# Shaping an antibody against a DUF4258 protein

The target is a bacterial DUF4258 domain-containing protein.

Target sequence: MGPGDGMKVEFTNNALARMLDRGIRESEIQAALDAPDYLGPSFEKRWLARKQVDTRTLEVIFWRHRAHTQVITAYWQEPSA

Starting antibody Fv: VH: QVQLVQSGAEVKKPGSSVKVSCKASGGSISLALNSWVRQAPGQGLEWMGWIFPLLEMTNYAQKFQGRVIITADESSNTAYMELNSLKSEDTAVYYCAKDPEVDPDDPGQEHINVLAIWGQGTMVTVSS VL: DIVLTQTPLSLPVSLGDQASISCRSSQSLLDSNGNNLLHWYLQKPGQSPKLLIYKASNRASGVPDRFSGSGSGTDFTLKISRVEAEDLGVYFCSQSVRSMKATFGAGTKLELK

Structure prediction before any mutation:
């Protein structure tokens, strides 16, 4: 019922390439956008959503306006030192 | 200084709805989490959900999913919480609370995801 | 679901006493960056809650240095070095680790003997 449910999530060509390269499922991206553990600004007016997925943490860089979301890239967070 | 001022106390009948407002001054609601927390008489604090208005993103506690709607009007700098299908168990003080604002031009900033500023509370009494 | 257990639930003190309140979590409160997302609030009688300590050990603006927080992972402590009358009320711990949703402990009432 909140923003993002039933709303269009669009992926850039870069995002699709990174998801393939990094083994990231669309469902994992959607989970991070729906219920992030962290939400904050990224570069160039983008946003960062972070979500723990099993033993790893997914980071999703996205743009969003009026519940229209474009995923720019995604990656697994590097283990902290 | 950021301040949050809530609408006045309400008395409601079971099965009805209530909508509580939370107007911010001294800062914008757009770039922060705006949360709702309630407290039944003599009880502890119970988180209900949040909205991040700029992104139109919301998240609700499972207990309230389907009954609560949290919205924001950026032009009036006001957040709202609507609770439907009221029961006597919903009698409580309802608080709005706001996280520190993010600076969208500082993408390395460490910001605190915490209920930093609270409204004065709104008593909602549900009785026949 | 993360459960926070506070002890004691009631803490009778004399003014000037040192006070210590414990919060134990059913799961680690460390985020992926190593921050402990455990926070402390004080609710004075008839007032809204007020943030005291965030991320386990950082005092919020305007909070006296007689308040200190410590702990990591699952075990956290709030200490008051010398209790003053204005410190009386209910102390809540809270976490924000998953979905930025808050979970609160049941509270510890700091009250005069």
């Amino acid at each position: 019922m909140g923003p993002g449910d039933g709303m269009k999530v669009e992926f850039t060509n870069n995002a699709l390439a990174r998801m393939l390269d990094r083994g990231i499922r669309e469902s994992e991206i959607q989970a991070a956008l729906d219920a992030p553990d962290y939400l904050g600004p990224s570069f160039e007016k983008r946003w960062l959503a972070r979500k723990q997925v099993d033993t790893r943490t997914l980071e999703v860089i996205f743009w969003r306006h009026r519940a229209h979301t474009q995923v720019i890239t995604a990656y697994w967070q590097e283990p902290s030192a | 200084q950021v301040q949050l001022v809530q609408s006045g106390a309400e008395v409601k009948k079971p099965g009805s709805s209530v909508k509580v407002s939370c107007k911010a001054s001294g800062g914008s609601i757009s770039l922060a989490l705006n949360s709702w927390v309630r407290q039944a008489p003599g009880q502890g604090l119970e988180w209900m959900g949040w909205i991040f208005p700029l992104l139109e993103m919301t998240n609700y506690a499972q207990k309230f999913q389907g009954r609560v709607i949290i919205t924001a009007d950026e032009s009036s700098n006001t957040a709202y919480m609507e609770l439907n299908s009221l029961k006597s168990e919903d009698t409580a003080v309802y608080y709005c609370a706001k996280d520190p604002e993010v600076d969208p031009d500082d993408p390395g900033q460490e910001h605190i995801n915490v209920l930093a500023i609270w409204g004065q509370g709104t008593m909602v009494t549900v009785s026949s | 679901d993360i459960v926070l257990t506070q002890t004691p639930l009631s803490l009778p003190v004399s003014l000037g006493d040192q006070a210590s309140i414990s919060c134990r979590s059913s799961q680690s409160l460390l985020d992926s960056n190593g921050n402990n997302l455990l926070h402390w609030y004080l609710q004075k009688p008839g007032q809204s809650p007020k943030l005291l300590i965030y991320k386990a050990s950082n005092r919020a603006s305007g909070v006296p240095d007689r308040f200190s927080g410590s702990g990591s992972g699952t075990d956290f402590t709030l200490k008051i070095s010398r209790v003053e009358a204005e410190d009386l009320g209910v102390y809540f711990c809270s976490q924000s680790v998953r979905s930025m949703k808050a979970t609160f402990g049941a509270g510890t009432k700091l009250e005069l003997k």

All structures and binding effects here are computed predictions, not laboratory measurements.

## The heavy-chain loops

Round 1. Would H:Q109K tighten or loosen the grip on the target? (H: and L: mark the antibody's heavy and light chains, each numbered sequentially; target residues have no prefix.)

Result: Loosen it sharply, the prediction says. H:Q109, in CDR-H3, only grazes Y38 and P41, yet with lysine there is no reliable bound structure. The added positive charge may be unwelcome. The template, our best design so far, stays unchanged.

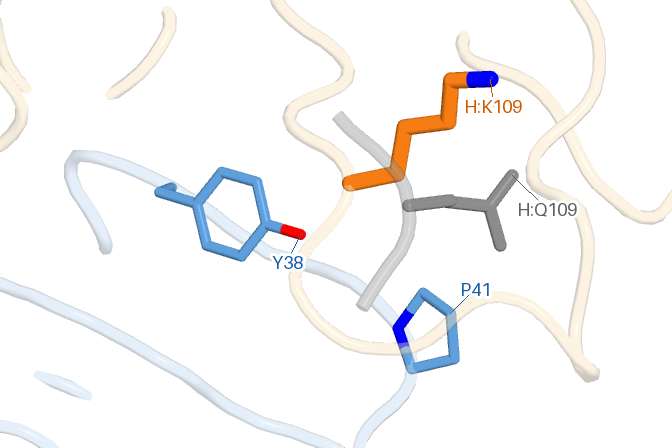
H:Q109K near Y38 and P41, with the old side chain gray, the new one orange and target residues blue. In every panel, a dashed line is a polar contact in that particular model; the text counts only contacts that most of the models share.

Round 2. If the template acquires H:P107W, which way does binding move?

Result: Downward, in the model. Both proline and tryptophan rest against S42 and F43, so contacts alone don't explain the drop. Proline's rigid ring may help shape CDR-H3.

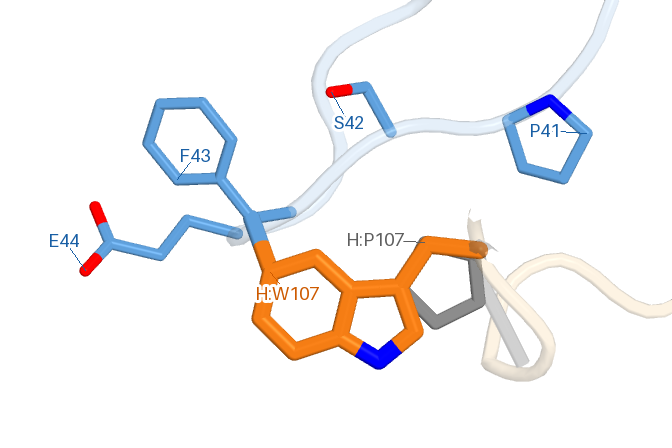
H:P107W beside P41, S42, F43 and E44.

Round 3. Does H:M57L weaken the interaction?

Result: Yes, it is predicted to. This CDR-H2 methionine lies against P36, L39 and R64, whereas leucine only brushes L33, D34 and L39. H:L55 also loses F62, though L:S99 gains a hydrogen bond to the A35 backbone. Branched leucine probably lacks methionine's flexible reach.

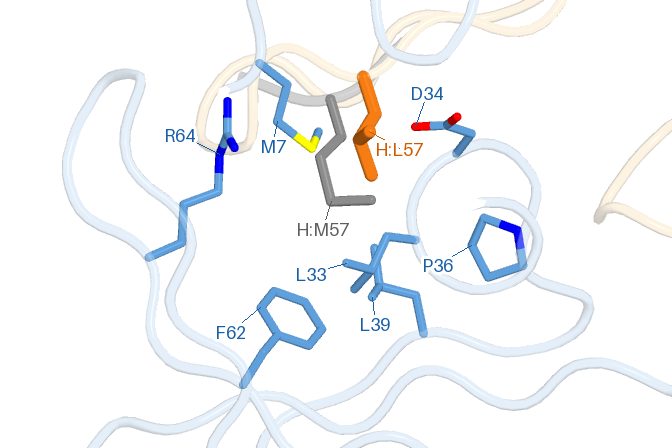
H:M57L among L33, D34, P36, L39 and R64.

Round 4. Would H:L55V tighten or loosen the grip?

Result: Loosen it greatly, by prediction. In CDR-H2, H:L55 nestles among L39, W47, F62 and R64, and its backbone hydrogen-bonds to R64. Valine yields no dependable pose, suggesting that this largely hydrophobic pocket needs leucine's shape.

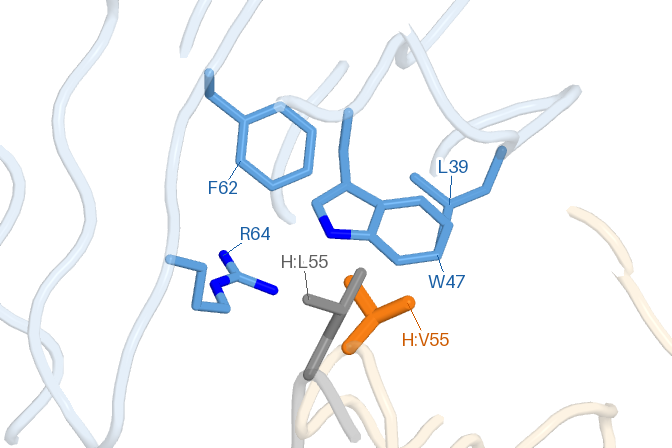
H:L55V with L39, W47, F62 and R64.

## The light-chain loops and neighboring heavy-chain sites

Round 5. Suppose the template takes on L:S99N: where does binding go?

Result: Down, as modelled. Asparagine keeps this CDR-L3 serine's backbone hydrogen bond to D37 and adds a bond to K51, while L:M100 gains a backbone bond with P36. The extra bonds don't account for the decline; perhaps a larger side chain fits less comfortably.

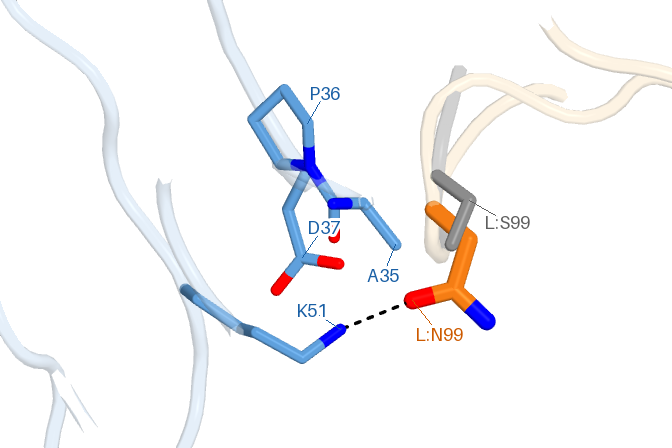
L:S99N beside A35, P36, D37 and K51.

Round 6. Does H:N113L weaken the interaction?

Result: Yes, the predicted loss is large. H:N113 in CDR-H3 has no lasting target contact, yet leucine leaves the complex without a credible arrangement. The position may need a side chain that can hydrogen-bond.

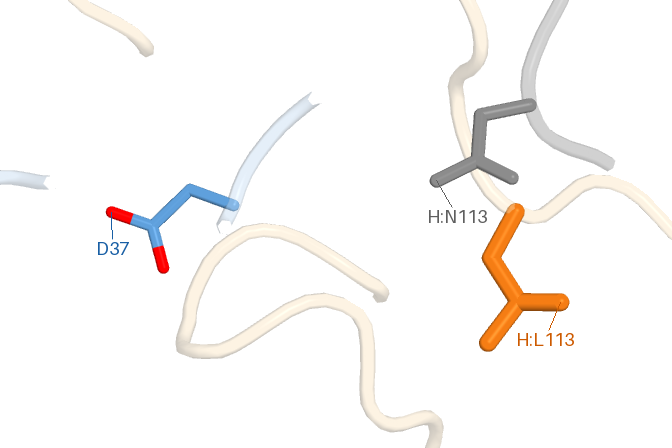
H:N113L overlaid on the template's pose, near D37.

Round 7. Would H:L55W + L:N33L + L:S99W tighten or loosen the grip?

Result: Loosen it severely, in the model. No trustworthy pose emerges. Bulky tryptophans replace the leucine by W47 and the serine by D37, and CDR-L1 loses the amide that bonds to Q77. Any of the three could be responsible.

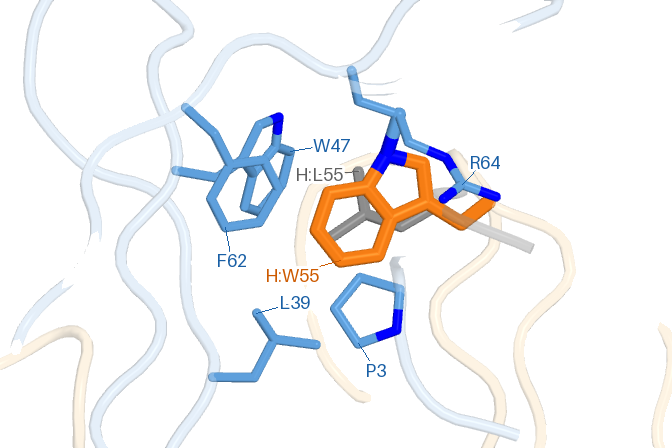
H:L55W among L39, W47, F62 and R64.

Round 8. With L:L30V + L:S96A + L:V97L, which direction does binding take?

Result: Upward, by prediction, and all three join the template. Neither L:30 in CDR-L1 nor L:96 in CDR-L3 steadily touches the target, before or after, and L:97 still only skims D37. H:L55 even loses F62. The contacts leave this gain unexplained, and no single change can claim it.

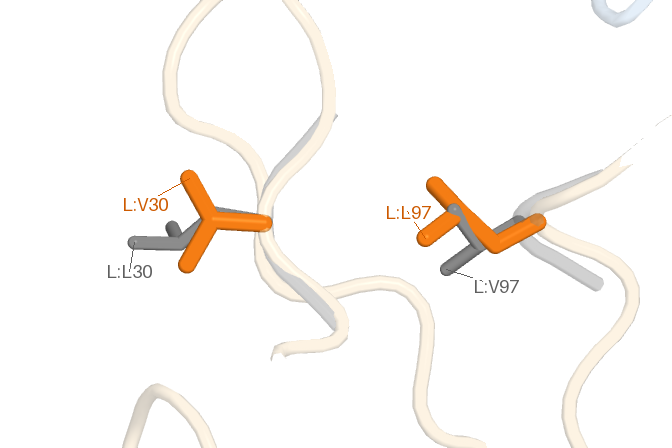
L:V97L and L:L30V, with no target residue close enough to draw.

## Around the aromatics Y38, F43 and W47

Round 9. Does H:H111E weaken the interaction?

Result: Yes, drastically, as computed. This CDR-H3 histidine leans on Y38, and with glutamate the binding mode becomes uncertain. Trading a ring for a negative charge probably makes a poor partner for the tyrosine.

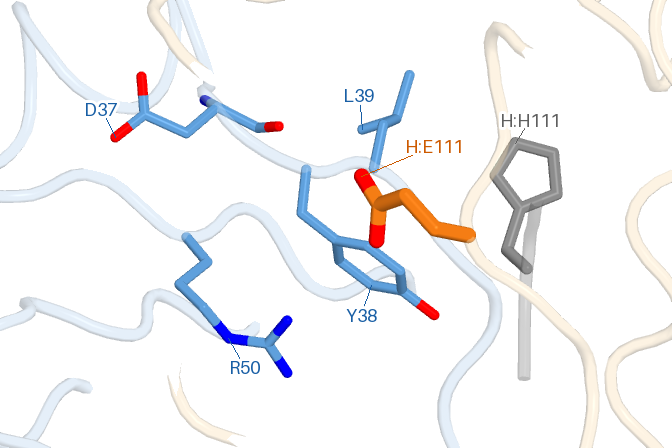
H:H111E overlaid on the template's pose, with D37, Y38, L39 and R50.

Round 10. Would H:P107S tighten or loosen the grip?

Result: A much looser grip is expected. Proline sits against S42 and F43, while serine gives no reliable placement. With both a large and a small replacement faring poorly, proline's backbone constraint looks important.

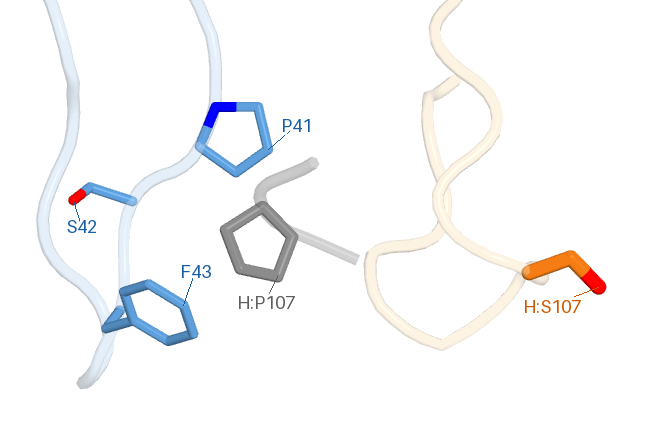
H:P107S overlaid on the template's pose, beside P41, S42 and F43.

Round 11. If the template picks up H:L54I, which way does binding move?

Result: Upward, in the model, so the change is kept. Both side chains meet W47 from CDR-H2. With isoleucine, H:L55 regains F62, and salt bridges form from H:D105 to K45 and from L:R98 to D37. Branching nearer the backbone may subtly reseat the antibody.

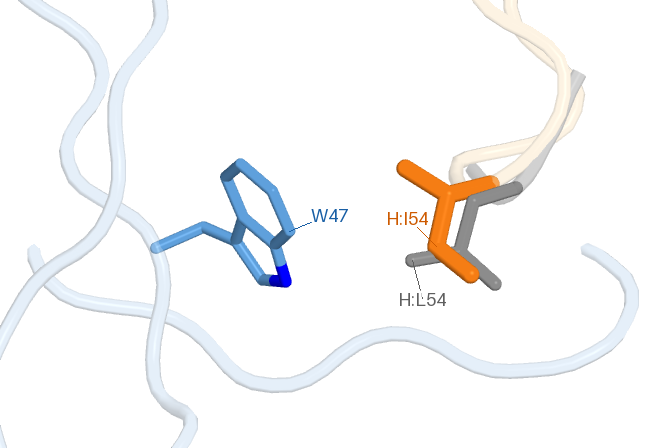
H:L54I against W47.

## The W47 pocket and the light-chain side

Round 12. Does H:L55I + L:L97V + L:S99Y weaken the interaction?

Result: Yes, predicted binding falls steeply. H:I55 keeps leucine's contacts, and L:V97 still grazes D37. L:Y99 presses on K51 where serine hydrogen-bonded to it. Elsewhere, H:V102 loses W47, H:D105 its bridge to K45, and L:R98 its hydrogen bond to Q52. The three changes' effects cannot be separated.

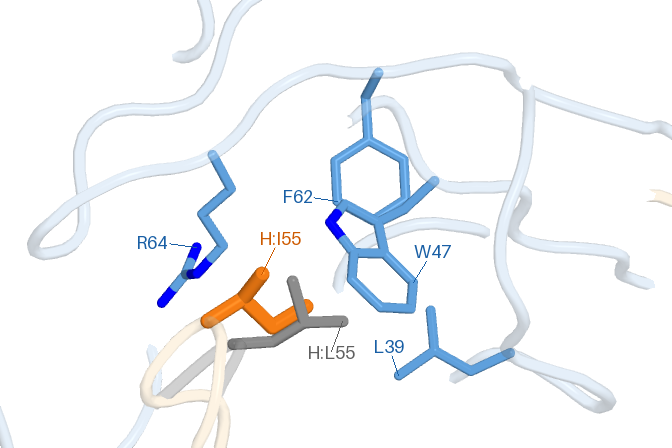
H:L55I with L39, W47, F62 and R64.

Round 13. Would L:S32G tighten or loosen the grip?

Result: Loosen it, by prediction. This CDR-L1 serine touches T57 and hydrogen-bonds to Q77, whereas glycine merely brushes S80. The bond from L:N33 to Q77 and the H:D105 salt bridge also vanish. Serine's hydroxyl likely anchors a loop that glycine makes more flexible.

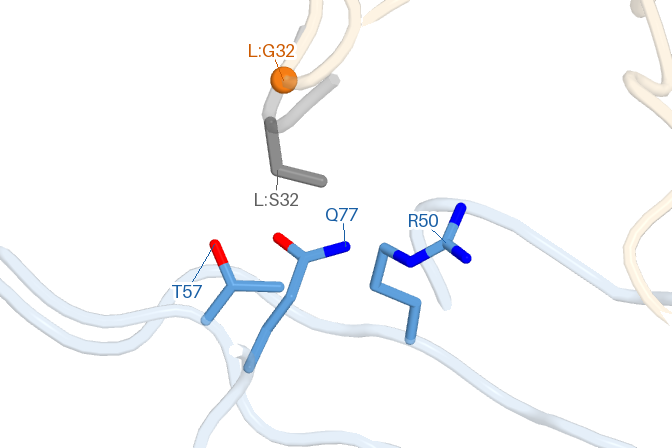
L:S32G near R50, T57 and Q77.

Round 14. Given H:L55T, where does binding go?

Result: Far downward, as modelled. Leucine engages W47, F62 and R64, but the threonine variant finds no convincing pose. Shorter and more polar, threonine seems ill suited to these aromatic neighbors.

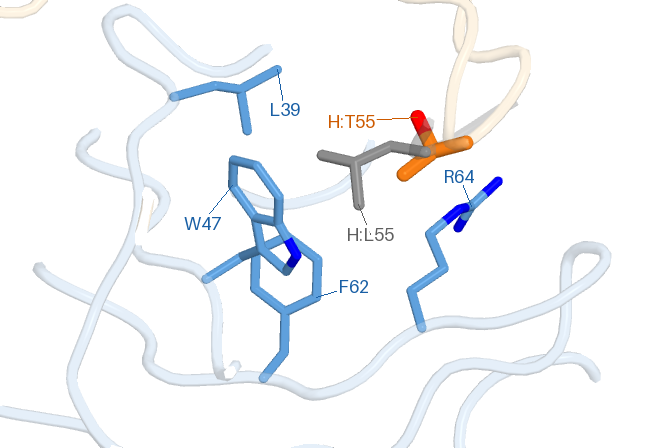
H:L55T overlaid on the template's pose, among L39, W47, F62 and R64.

Round 15. Does L:S99F weaken the interaction?

Result: Yes, the computed drop is large. Phenylalanine keeps the A35 contact and the backbone bond to D37, but cannot make the K51 hydrogen bond that serine has in this template. The H:D105 salt bridge and L:M100's backbone bond with P36 also go. Since asparagine reaches K51 and still falls short, small size probably matters too.

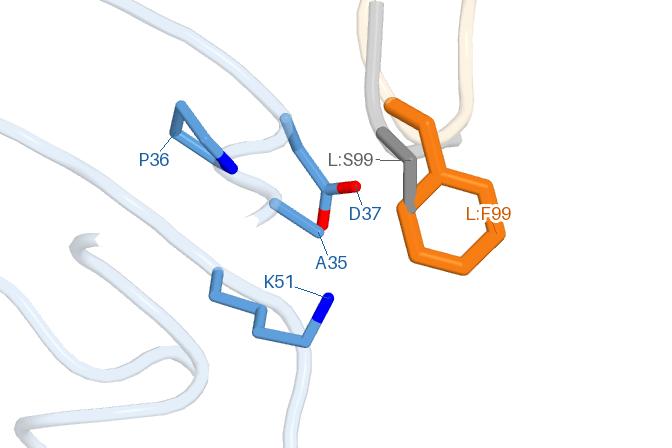
L:S99F beside A35, P36, D37 and K51.

Round 16. Would H:I54V + H:L55W + L:L97S tighten or loosen the grip?

Result: Loosen it greatly, the prediction says. Two residues lining W47 change together with one that skims D37, and no dependable complex results. Tryptophan may overcrowd the pocket, though neither this round nor round 7 isolates it.

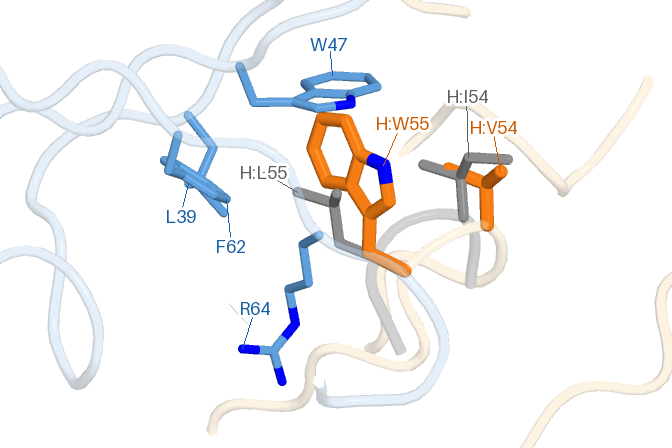
H:L55W and H:I54V overlaid on the template's pose, with L39, W47, F62 and R64.

## Along the strand from D37 to L39

Round 17. If the template acquires L:L97N, which direction does binding take?

Result: Downward, in the model. Both residues hardly reach D37, but neighboring L:R98 loses its salt bridge to D37 along with its hydrogen bond and packing with Q52. Leucine may help position that arginine.

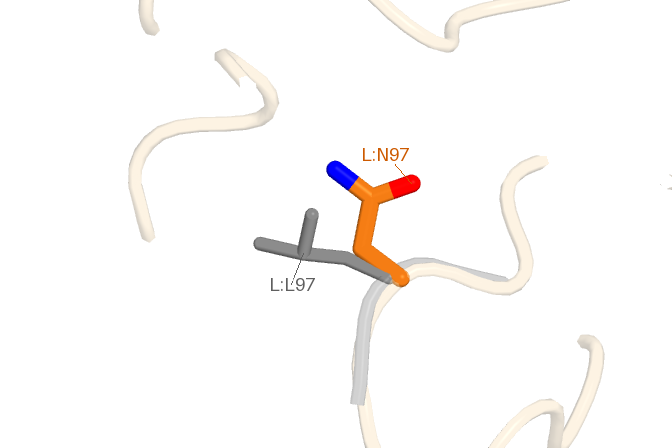
L:L97N, with no target residue close enough to draw.

Round 18. Does H:N113H weaken the interaction?

Result: No, the predicted interaction tightens, and the change is kept. Where asparagine has no steady contact, histidine lies against Y38 and hydrogen-bonds to the L39 backbone. H:E110 now meets Y38 and forms a salt bridge with R50, and H:P107 reaches P41. Unlike leucine in round 6, histidine offers both a ring and a polar group, which plausibly suits this strand.

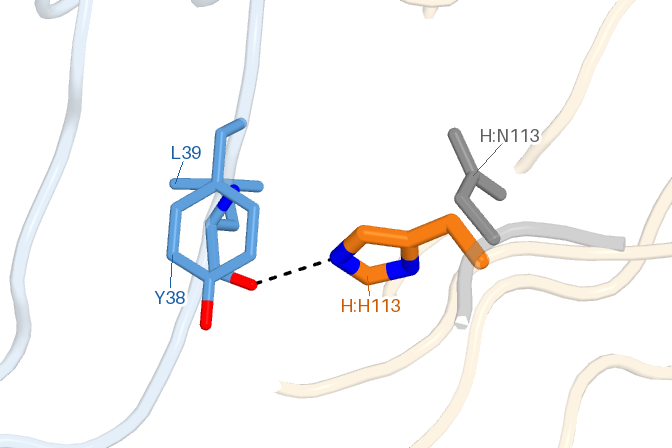
H:N113H beside Y38 and L39.

## The whole interface

The best design carries H:L54I + H:N113H + L:L30V + L:S96A + L:V97L and is predicted to bind far better than the start.

Final sequence: VH: QVQLVQSGAEVKKPGSSVKVSCKASGGSISLALNSWVRQAPGQGLEWMGWIFPILEMTNYAQKFQGRVIITADESSNTAYMELNSLKSEDTAVYYCAKDPEVDPDDPGQEHIHVLAIWGQGTMVTVSS VL: DIVLTQTPLSLPVSLGDQASISCRSSQSLVDSNGNNLLHWYLQKPGQSPKLLIYKASNRASGVPDRFSGSGSGTDFTLKISRVEAEDLGVYFCSQALRSMKATFGAGTKLELK

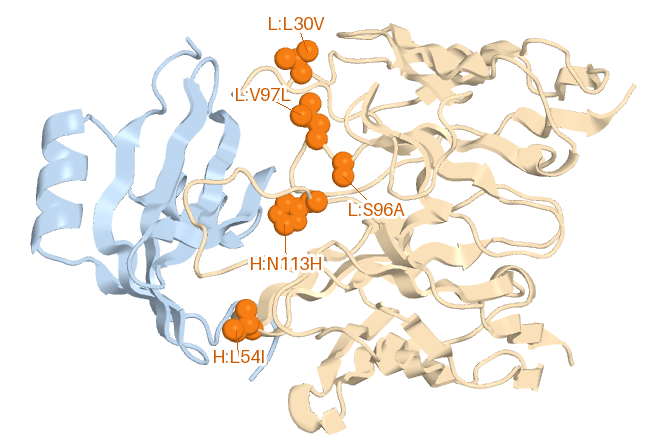
The final complex, with the target pale blue, the antibody pale orange and side chains that differ from the start as orange spheres.

Around W47, the predictions favor closely fitted hydrophobic side chains: isoleucine at H:54 and leucine at H:55, supported by H:L31, H:F52 and H:V102, with methionine at H:57 reaching P36 and L39. Around Y38, they favor histidines at H:111 and H:113, with H:E110 pairing with R50 and L:M100 lying along the strand. Proline suits H:107, against P41, S42 and F43.

On the light-chain side, they favor small hydrogen-bonding serines at L:32 and L:99, facing Q77 and K51, and leucine at L:97 beside the L:R98 salt bridge to D37.

They disfavor shortening H:L55, replacing H:P107, enlarging L:S99 or stripping L:S32 of its side chain, as well as lysine at H:109, glutamate at H:111 and leucine at H:57 or H:113.